Editing a nanobody against a relative of lactoylglutathione lyase

The starting design is a nanobody that lies across two helices of its target, a putative enzyme from Geodermatophilaceae related to lactoylglutathione lyase. All structures and binding effects here are model predictions, and experiments might show otherwise.

Target: MTDVPKPFGMTLQVQVDDLERARRFFCLVLGRAPEFDPQGGDVLAWRVGDGETWLEVVGVTGPVRPLVTRVRFGIDDLNAARATVEAAGTPVSAATSLPGLARWADFTDPWGNQLGFYEVLDAG

Starting nanobody: QVQLQESGGGLVQPGGSLRLSCAASGDFSSNYIMGWYRQAPGHQRELVAVKASEGFEAYTESVKGRFTISRDNARKMVYLQMNSLKPEDTAVYYCNADRFRTTADENDYYDYWGQGTQVTVSS

In silico complex, binder last:
């Protein structure tokens, strides 16, 4: 029997230097509490979508090494997502469009991680 | 520069309601993100609810639909309405105020905490 390993999911890690401040920020921006939040732990995680893709927010005691490769979360309403990040005190870029296909907007979180949102545009 | 004082805790039966208040004083403004946390014995402090400006709030799953965070910026007050209380809601509840810095405003980078108010839901 020769089965090739088949990945079933992904995790994306971002670092923060204050896990409780990050909990508030991401809880607000993602609209819900993290699904993984062990007592005494130094990692929080949110499931992104219905599969096994996770945002992991890792508390570090040294200098944060920011995510500098842009990651965008898919969402249904880009304007609402932009407003939420701005309400959390973080500037968000203007929306950029690829007509008929997608819109996106980007932000740098308080720890320097390069994040954003995209919205798939449906022709009908 | 910001002081927070909670009130409204007490002893209540399961299914009951309480409204917690958090009075802010000092250099408080509407650009603070407000939060409620709770801490039960043997557990670390956990976030219950967070609210930015009007219309922007989120809740931990165990309280969603039962608790409501609100704020009155003119009176410098933050509230937590707690309905359908359960024994597992027993904890000391803390108010938190946080202002995330922009790149231009690092000298104002603090979060602030109250002293806490006890909520006890009898089993």
């Amino acid at each position: 029997m020769t089965d090739v390993p088949k990945p079933f999911g992904m995790t994306l890690q971002v670092q923060v230097d204050d896990l409780e401040r990050a909990r508030r920020f991401f809880c607000l921006v993602l609209g819900r509490a993290p699904e993984f939040d062990p007592q005494g732990g130094d990692v929080l995680a949110w499931r992104v979508g219905d599969g096994e893709t996770w945002l992991e927010v890792v508390g570090v005691t040294g200098p944060v090494r920011p995510l500098v490769t842009r990651v965008r979360f898919g969402i249904d309403d880009l304007n609402a997502a932009r407003a939420t990040v701005e309400a959390a005190g973080t500037p968000v870029s203007a929306a950029t469009s690829l007509p008929g296909l997608a819109r996106w907007a980007d932000f740098t979180d308080p720890w320097g991680n390069q994040l954003g949102f995209y919205e798939v545009l449906d022709a009908g | 520069q910001v002081q927070l004082q909670e009130s409204g805790g007490g002893l209540v039966q399961p299914g009951g309601s309480l409204r917690l208040s958090c009075a802010a004083s000092g250099d408080f403004s509407s650009n603070y993100i407000m939060g409620w946390y709770r801490q039960a014995p043997g557990h670390q402090r956990e976030l219950v609810a967070v609210k930015a400006s009007e219309g922007f709030e989120a809740y931990t799953e165990s309280v969603k639909g039962r608790f409501t965070i609100s704020r009155d910026n003119a009176r410098k007050m933050v509230y937590l309405q707690m309905n359908s209380l359960k024994p597992e809601d027993t904890a000391v509840y803390y108010c938190n105020a946080d202002r995330f810095r922009t790149t231009a405003d690092e000298n104002d980078y603090y979060d602030y905490w109250g002293q806490g108010t006890q909520v006890t839901v009898s089993s």

Numbering is sequential along each chain. The binder's framework Y37 and CDR3 residues N96, D98 and D111 surround target R24, while F100 rests on target R21, F25, P110 and W111. CDR1 and CDR2 cover target L28 and the helix bearing A87. Each variant is compared with the template, the best design so far.

With D98->P and R101->K in CDR3, predicted affinity falls sharply, and no reliable pose emerges. Binder D98 forms salt bridges with target R21 and R24, which proline cannot do. R101 only grazes target P110, so the lost acid is the likelier cause.

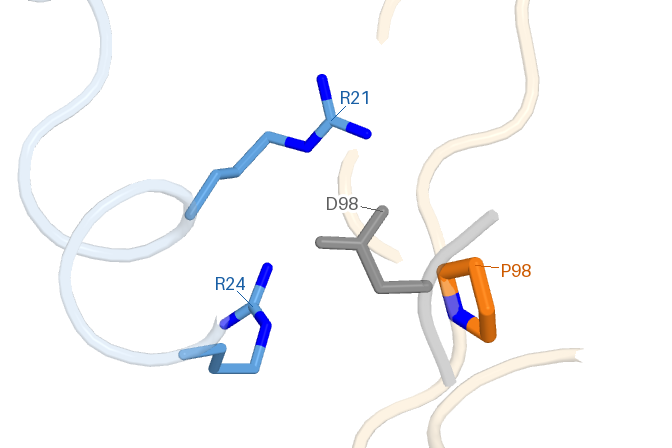
D98->P laid onto the template's pose near target R21 and R24, with the old side chain gray, the new one orange and target residues blue. In every panel, a dashed line is a polar contact in that particular model; a bond that most other predictions lack is treated as absent in the text.

The variant with A58->G and N96->S is expected to be a much weaker binder, again with an uncertain pose. In the template, A58 in CDR2 touches target C27 and G31, and N96 hydrogen-bonds to target R24. Shortening either side chain could remove support.

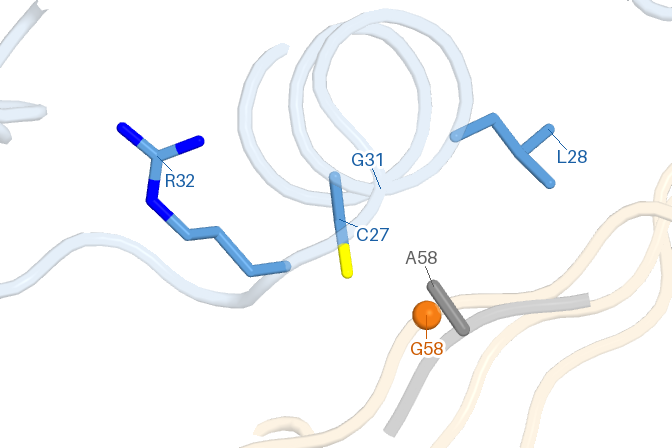
A58->G beside target C27, L28, G31 and R32.

Combining F56->L and Y59->K in CDR2 is predicted to be harmful. The phenylalanine covers target A83, T84 and A87, whereas leucine keeps only T84. Position 59 brushes target A33 either way, so reduced helix coverage may explain the decline.

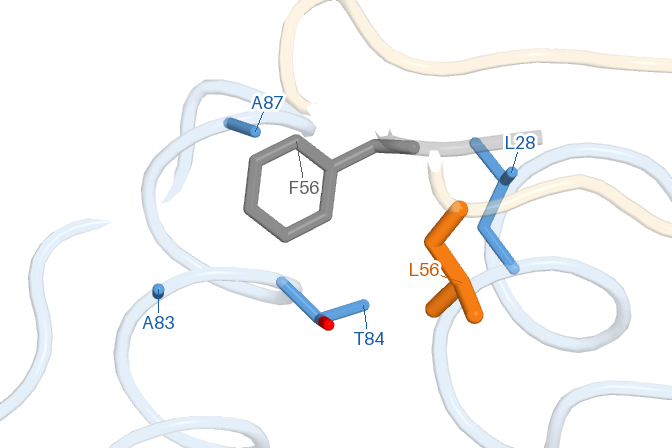
F56->L beside target L28, A83, T84 and A87.

After D98->S and Y109->E in CDR3, predicted binding is far weaker. Serine gives up the salt bridges to target R21 and R24. The new glutamate does pair with R21, but an acid there apparently cannot replace one that reaches both arginines.

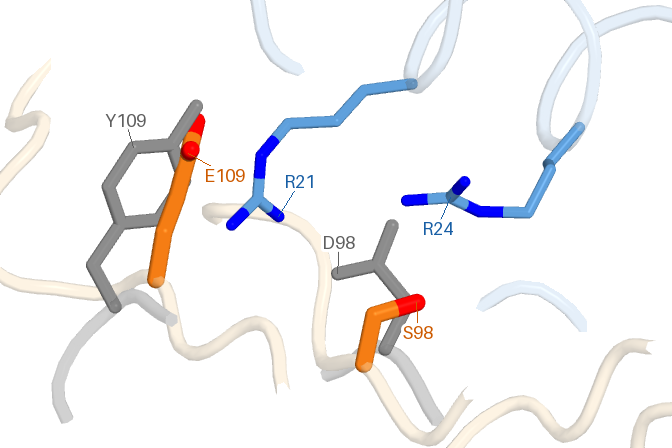
D98->S and Y109->E near target R21 and R24.

With E57->D in CDR2 and A104->P in CDR3, predicted affinity rises. Neither position makes substantial contact before or after, so direct contacts do not explain the gain. Neighboring F56 shifts from target A83 to A80 and gains a backbone hydrogen bond to T84, suggesting that CDR2 settles differently. Both edits enter the template.

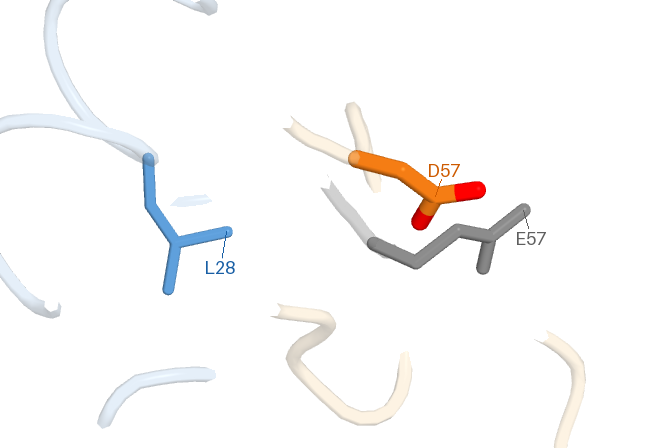
E57->D near target L28.

The CDR2 pair V50->R and D57->L is predicted to be very harmful, and the binder cannot be placed with confidence. V50 sits against target R24 and L28, where a long, positive side chain would plausibly crowd the leucine and repel the arginine. Replacing the peripheral D57 may also contribute.

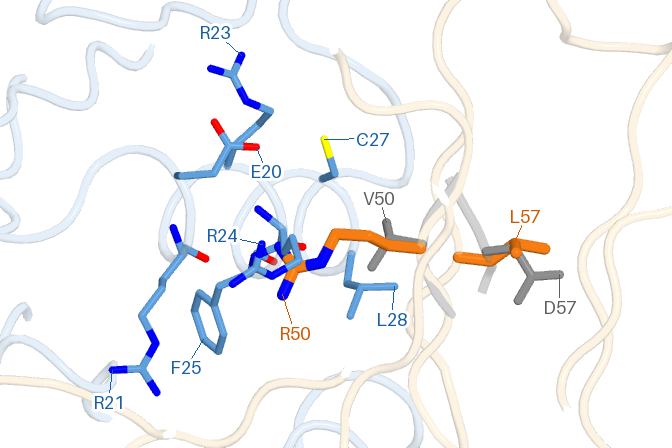
V50->R and D57->L laid onto the template's pose near target R21, R24 and L28.

Predicted affinity drops steeply with D98->G and F100->I. Glycine forfeits both salt bridges, and isoleucine keeps target F25, P110 and W111 but loses R21. Both edits thus loosen CDR3's hold on the target arginines.

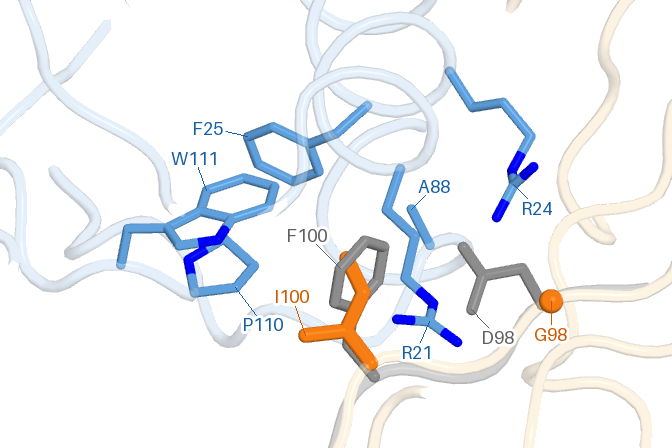
D98->G and F100->I near target R21, R24, F25, P110 and W111.

I33->H in CDR1 with S53->G in CDR2 is expected to give a much weaker binder. Isoleucine spans target L28 and A88, while the more polar histidine keeps only L28. Position 53 hardly touches target A87 in either form, though glycine could loosen the loop, and F56 loses its backbone hydrogen bond.

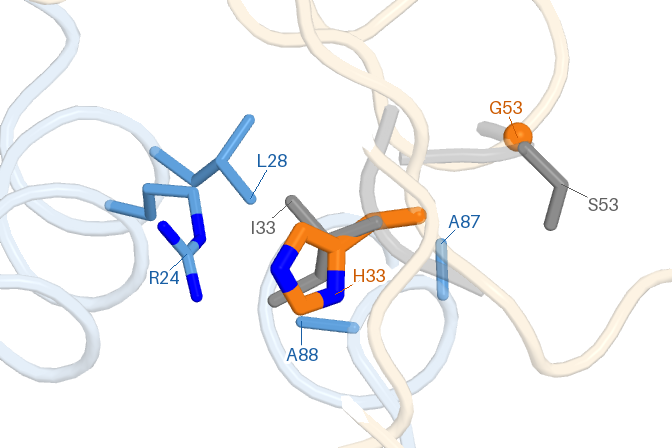
I33->H and S53->G near target L28, A87 and A88.

For I33->L and A52->V, predicted binding is also far weaker, with no dependable pose. In the template, I33 meets target L28 and A88, and A52 in CDR2 meets A87. Both edits keep hydrophobic character, so shape or bulk is the likely difficulty.

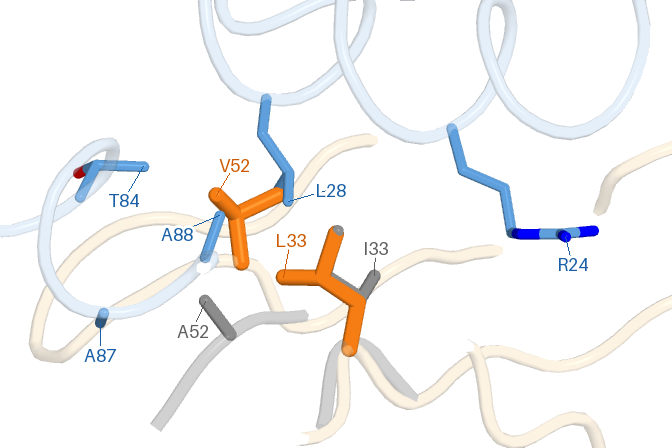
I33->L and A52->V laid onto the template's pose near target L28, A87 and A88.

The CDR3 edits T102->V and D111->N lower predicted affinity. Position 102 loses contact with target G89, and the salt bridge from position 111 to target R24 becomes a hydrogen bond. A neutral amide probably serves this arginine less well than an acid.

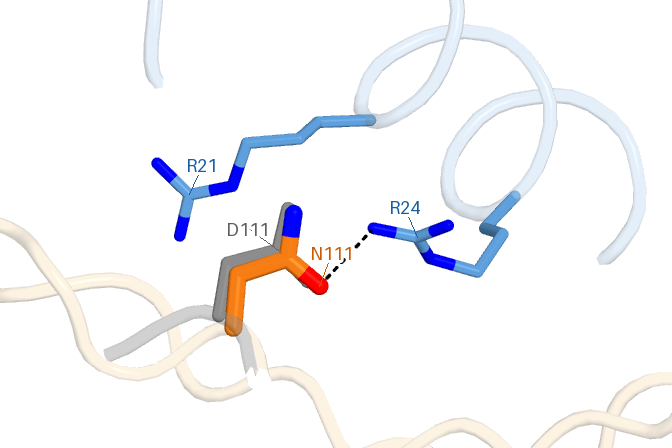
D111->N near target R21 and R24.

Together, V50->I and F100->W are predicted to be very harmful. Isoleucine keeps target R24 and L28, but tryptophan loses F25. The framework also suffers: Y37 no longer presses against target E20 and R24, and Q44 loses its hydrogen bond to the G40 backbone. The added bulk may displace the binder.

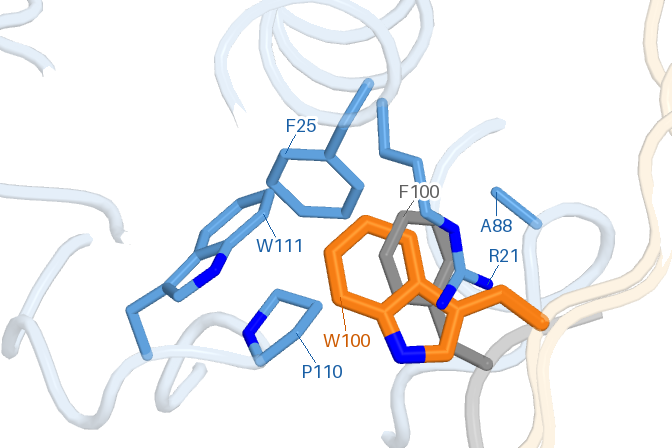
F100->W beside target R21, F25, P110 and W111.

With K51->I and A52->V in CDR2, predicted binding is much weaker. Position 51 stays marginal, while valine adds target L28 and A88 to the alanine's contact with A87. However, F56 loses its backbone hydrogen bond to target T84, and A58 loses R32. Extra contacts at 52 may come at the cost of the loop's fit.

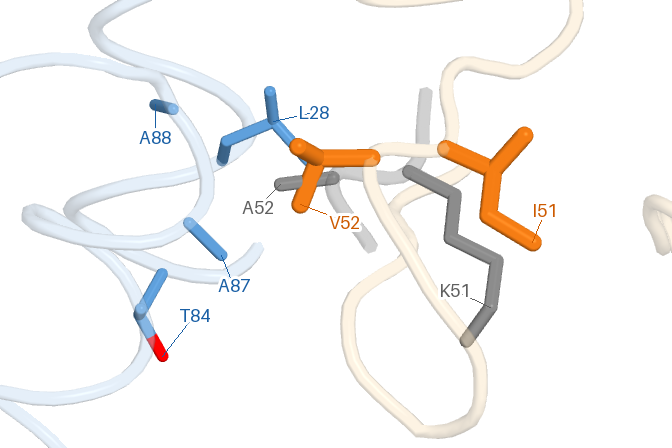
K51->I and A52->V near target L28, T84, A87 and A88.

The variant carrying F56->V and A58->F is expected to be a stronger binder. Valine gives up the phenylalanine's contacts with target A80, A81 and T84. The new ring at 58 lies on target C27, R32 and A33, where alanine met C27, G31 and R32, and binder S53 gains a hydrogen bond to the E86 backbone. Relocating the aromatic group may seat CDR2 better, though neither edit is tested alone. Both join the template.

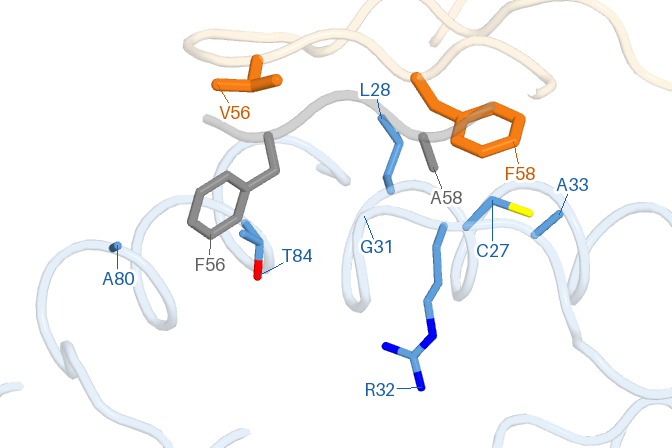
F56->V and A58->F near target C27, R32, A33, A80 and T84.

Predicted affinity falls sharply after E54->F in CDR2 and D108->T in CDR3. Phenylalanine turns a glancing contact with target A87 into packing on E86 and A87, but S53 loses its bond to E86. Threonine removes an acid near target D17, yet also a salt bridge to R21, and Y109 loses its backbone bond to that arginine. These polar losses seem to outweigh the new packing.

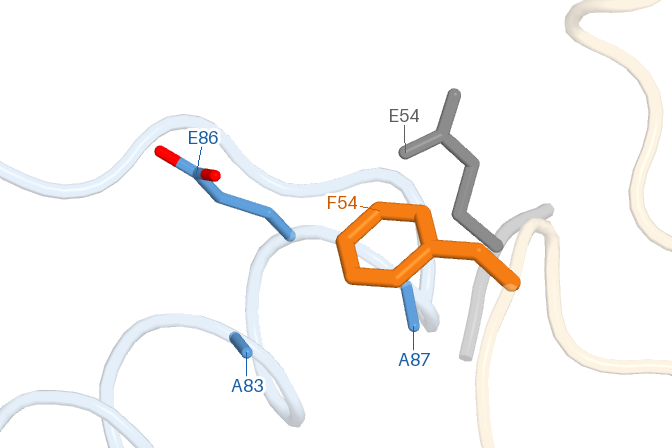
E54->F beside target A83, E86 and A87.

D57->V with D98->L is predicted to be harmful. Position 57 still only skims target L28. Leucine lies against target R21 and R24 without forming salt bridges. That retained packing may explain a milder decline than with proline, serine or glycine at 98, although the accompanying edits and templates differ.

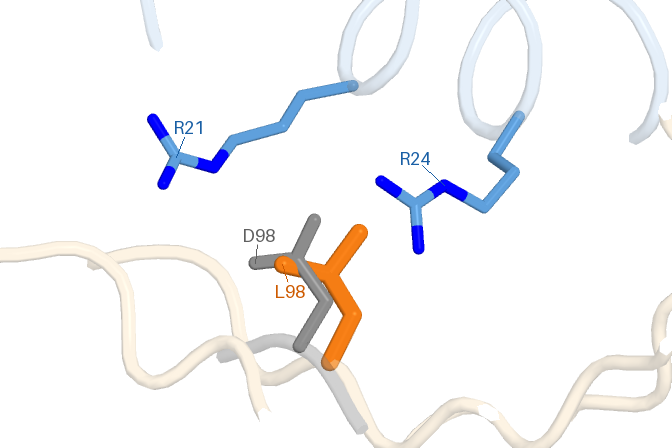
D98->L beside target R21 and R24.

With A52->G and S53->V in CDR2, predicted binding is stronger. Glycine largely withdraws from target A87. Valine loses the serine's side-chain hydrogen bonds to the E86 and A87 backbone, but still packs against A87 and keeps the backbone-to-backbone bond. Binder V56 now reaches target A83, T84 and A87, so less bulk at 52 may let the loop settle onto the helix. Both edits are kept.

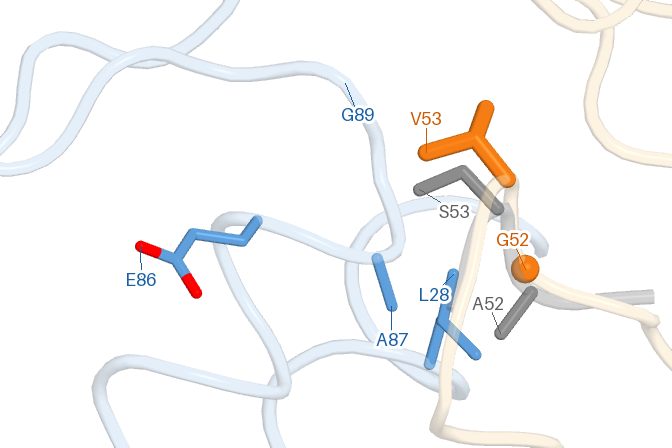
A52->G and S53->V near target L28, E86, A87 and G89.

This variant is the best overall, carrying A52->G, S53->V, F56->V, E57->D, A58->F and A104->P. It has a confidently modelled interface and is expected to be a much stronger binder than the starting design.

Final nanobody: QVQLQESGGGLVQPGGSLRLSCAASGDFSSNYIMGWYRQAPGHQRELVAVKGVEGVDFYTESVKGRFTISRDNARKMVYLQMNSLKPEDTAVYYCNADRFRTTPDENDYYDYWGQGTQVTVSS

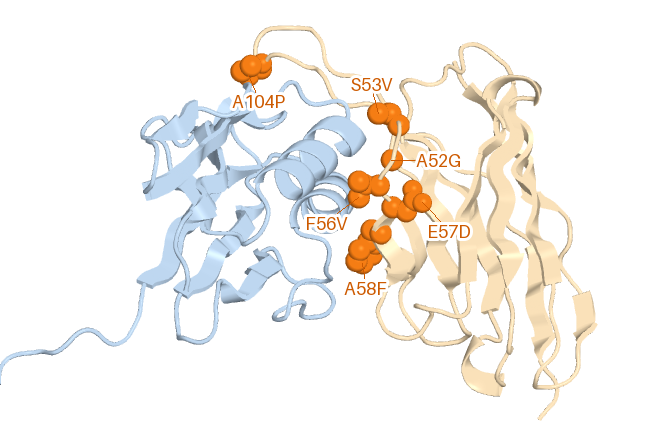
The final complex, with the target pale blue, the binder pale orange and side chains that differ from the start as orange spheres.

Since all edits come in pairs, preferences at single positions remain inferences. The predictions favor acids at binder positions 98, 108 and 111 facing target R21 and R24, supported by hydrogen bonds from Y37 and N96. They favor closely fitted hydrophobic residues around this charged center: isoleucine at 33, valine at 50 and phenylalanine at 100. In CDR2, they favor glycine at 52, valines at 53 and 56 against the helix bearing target A87, and an aromatic ring at 58 over target C27, L28 and the adjoining loop. The changes to avoid, by these predictions, are neutralizing those acids, adding bulk at 50 or 52, and reshaping the side chains at 33 or 100.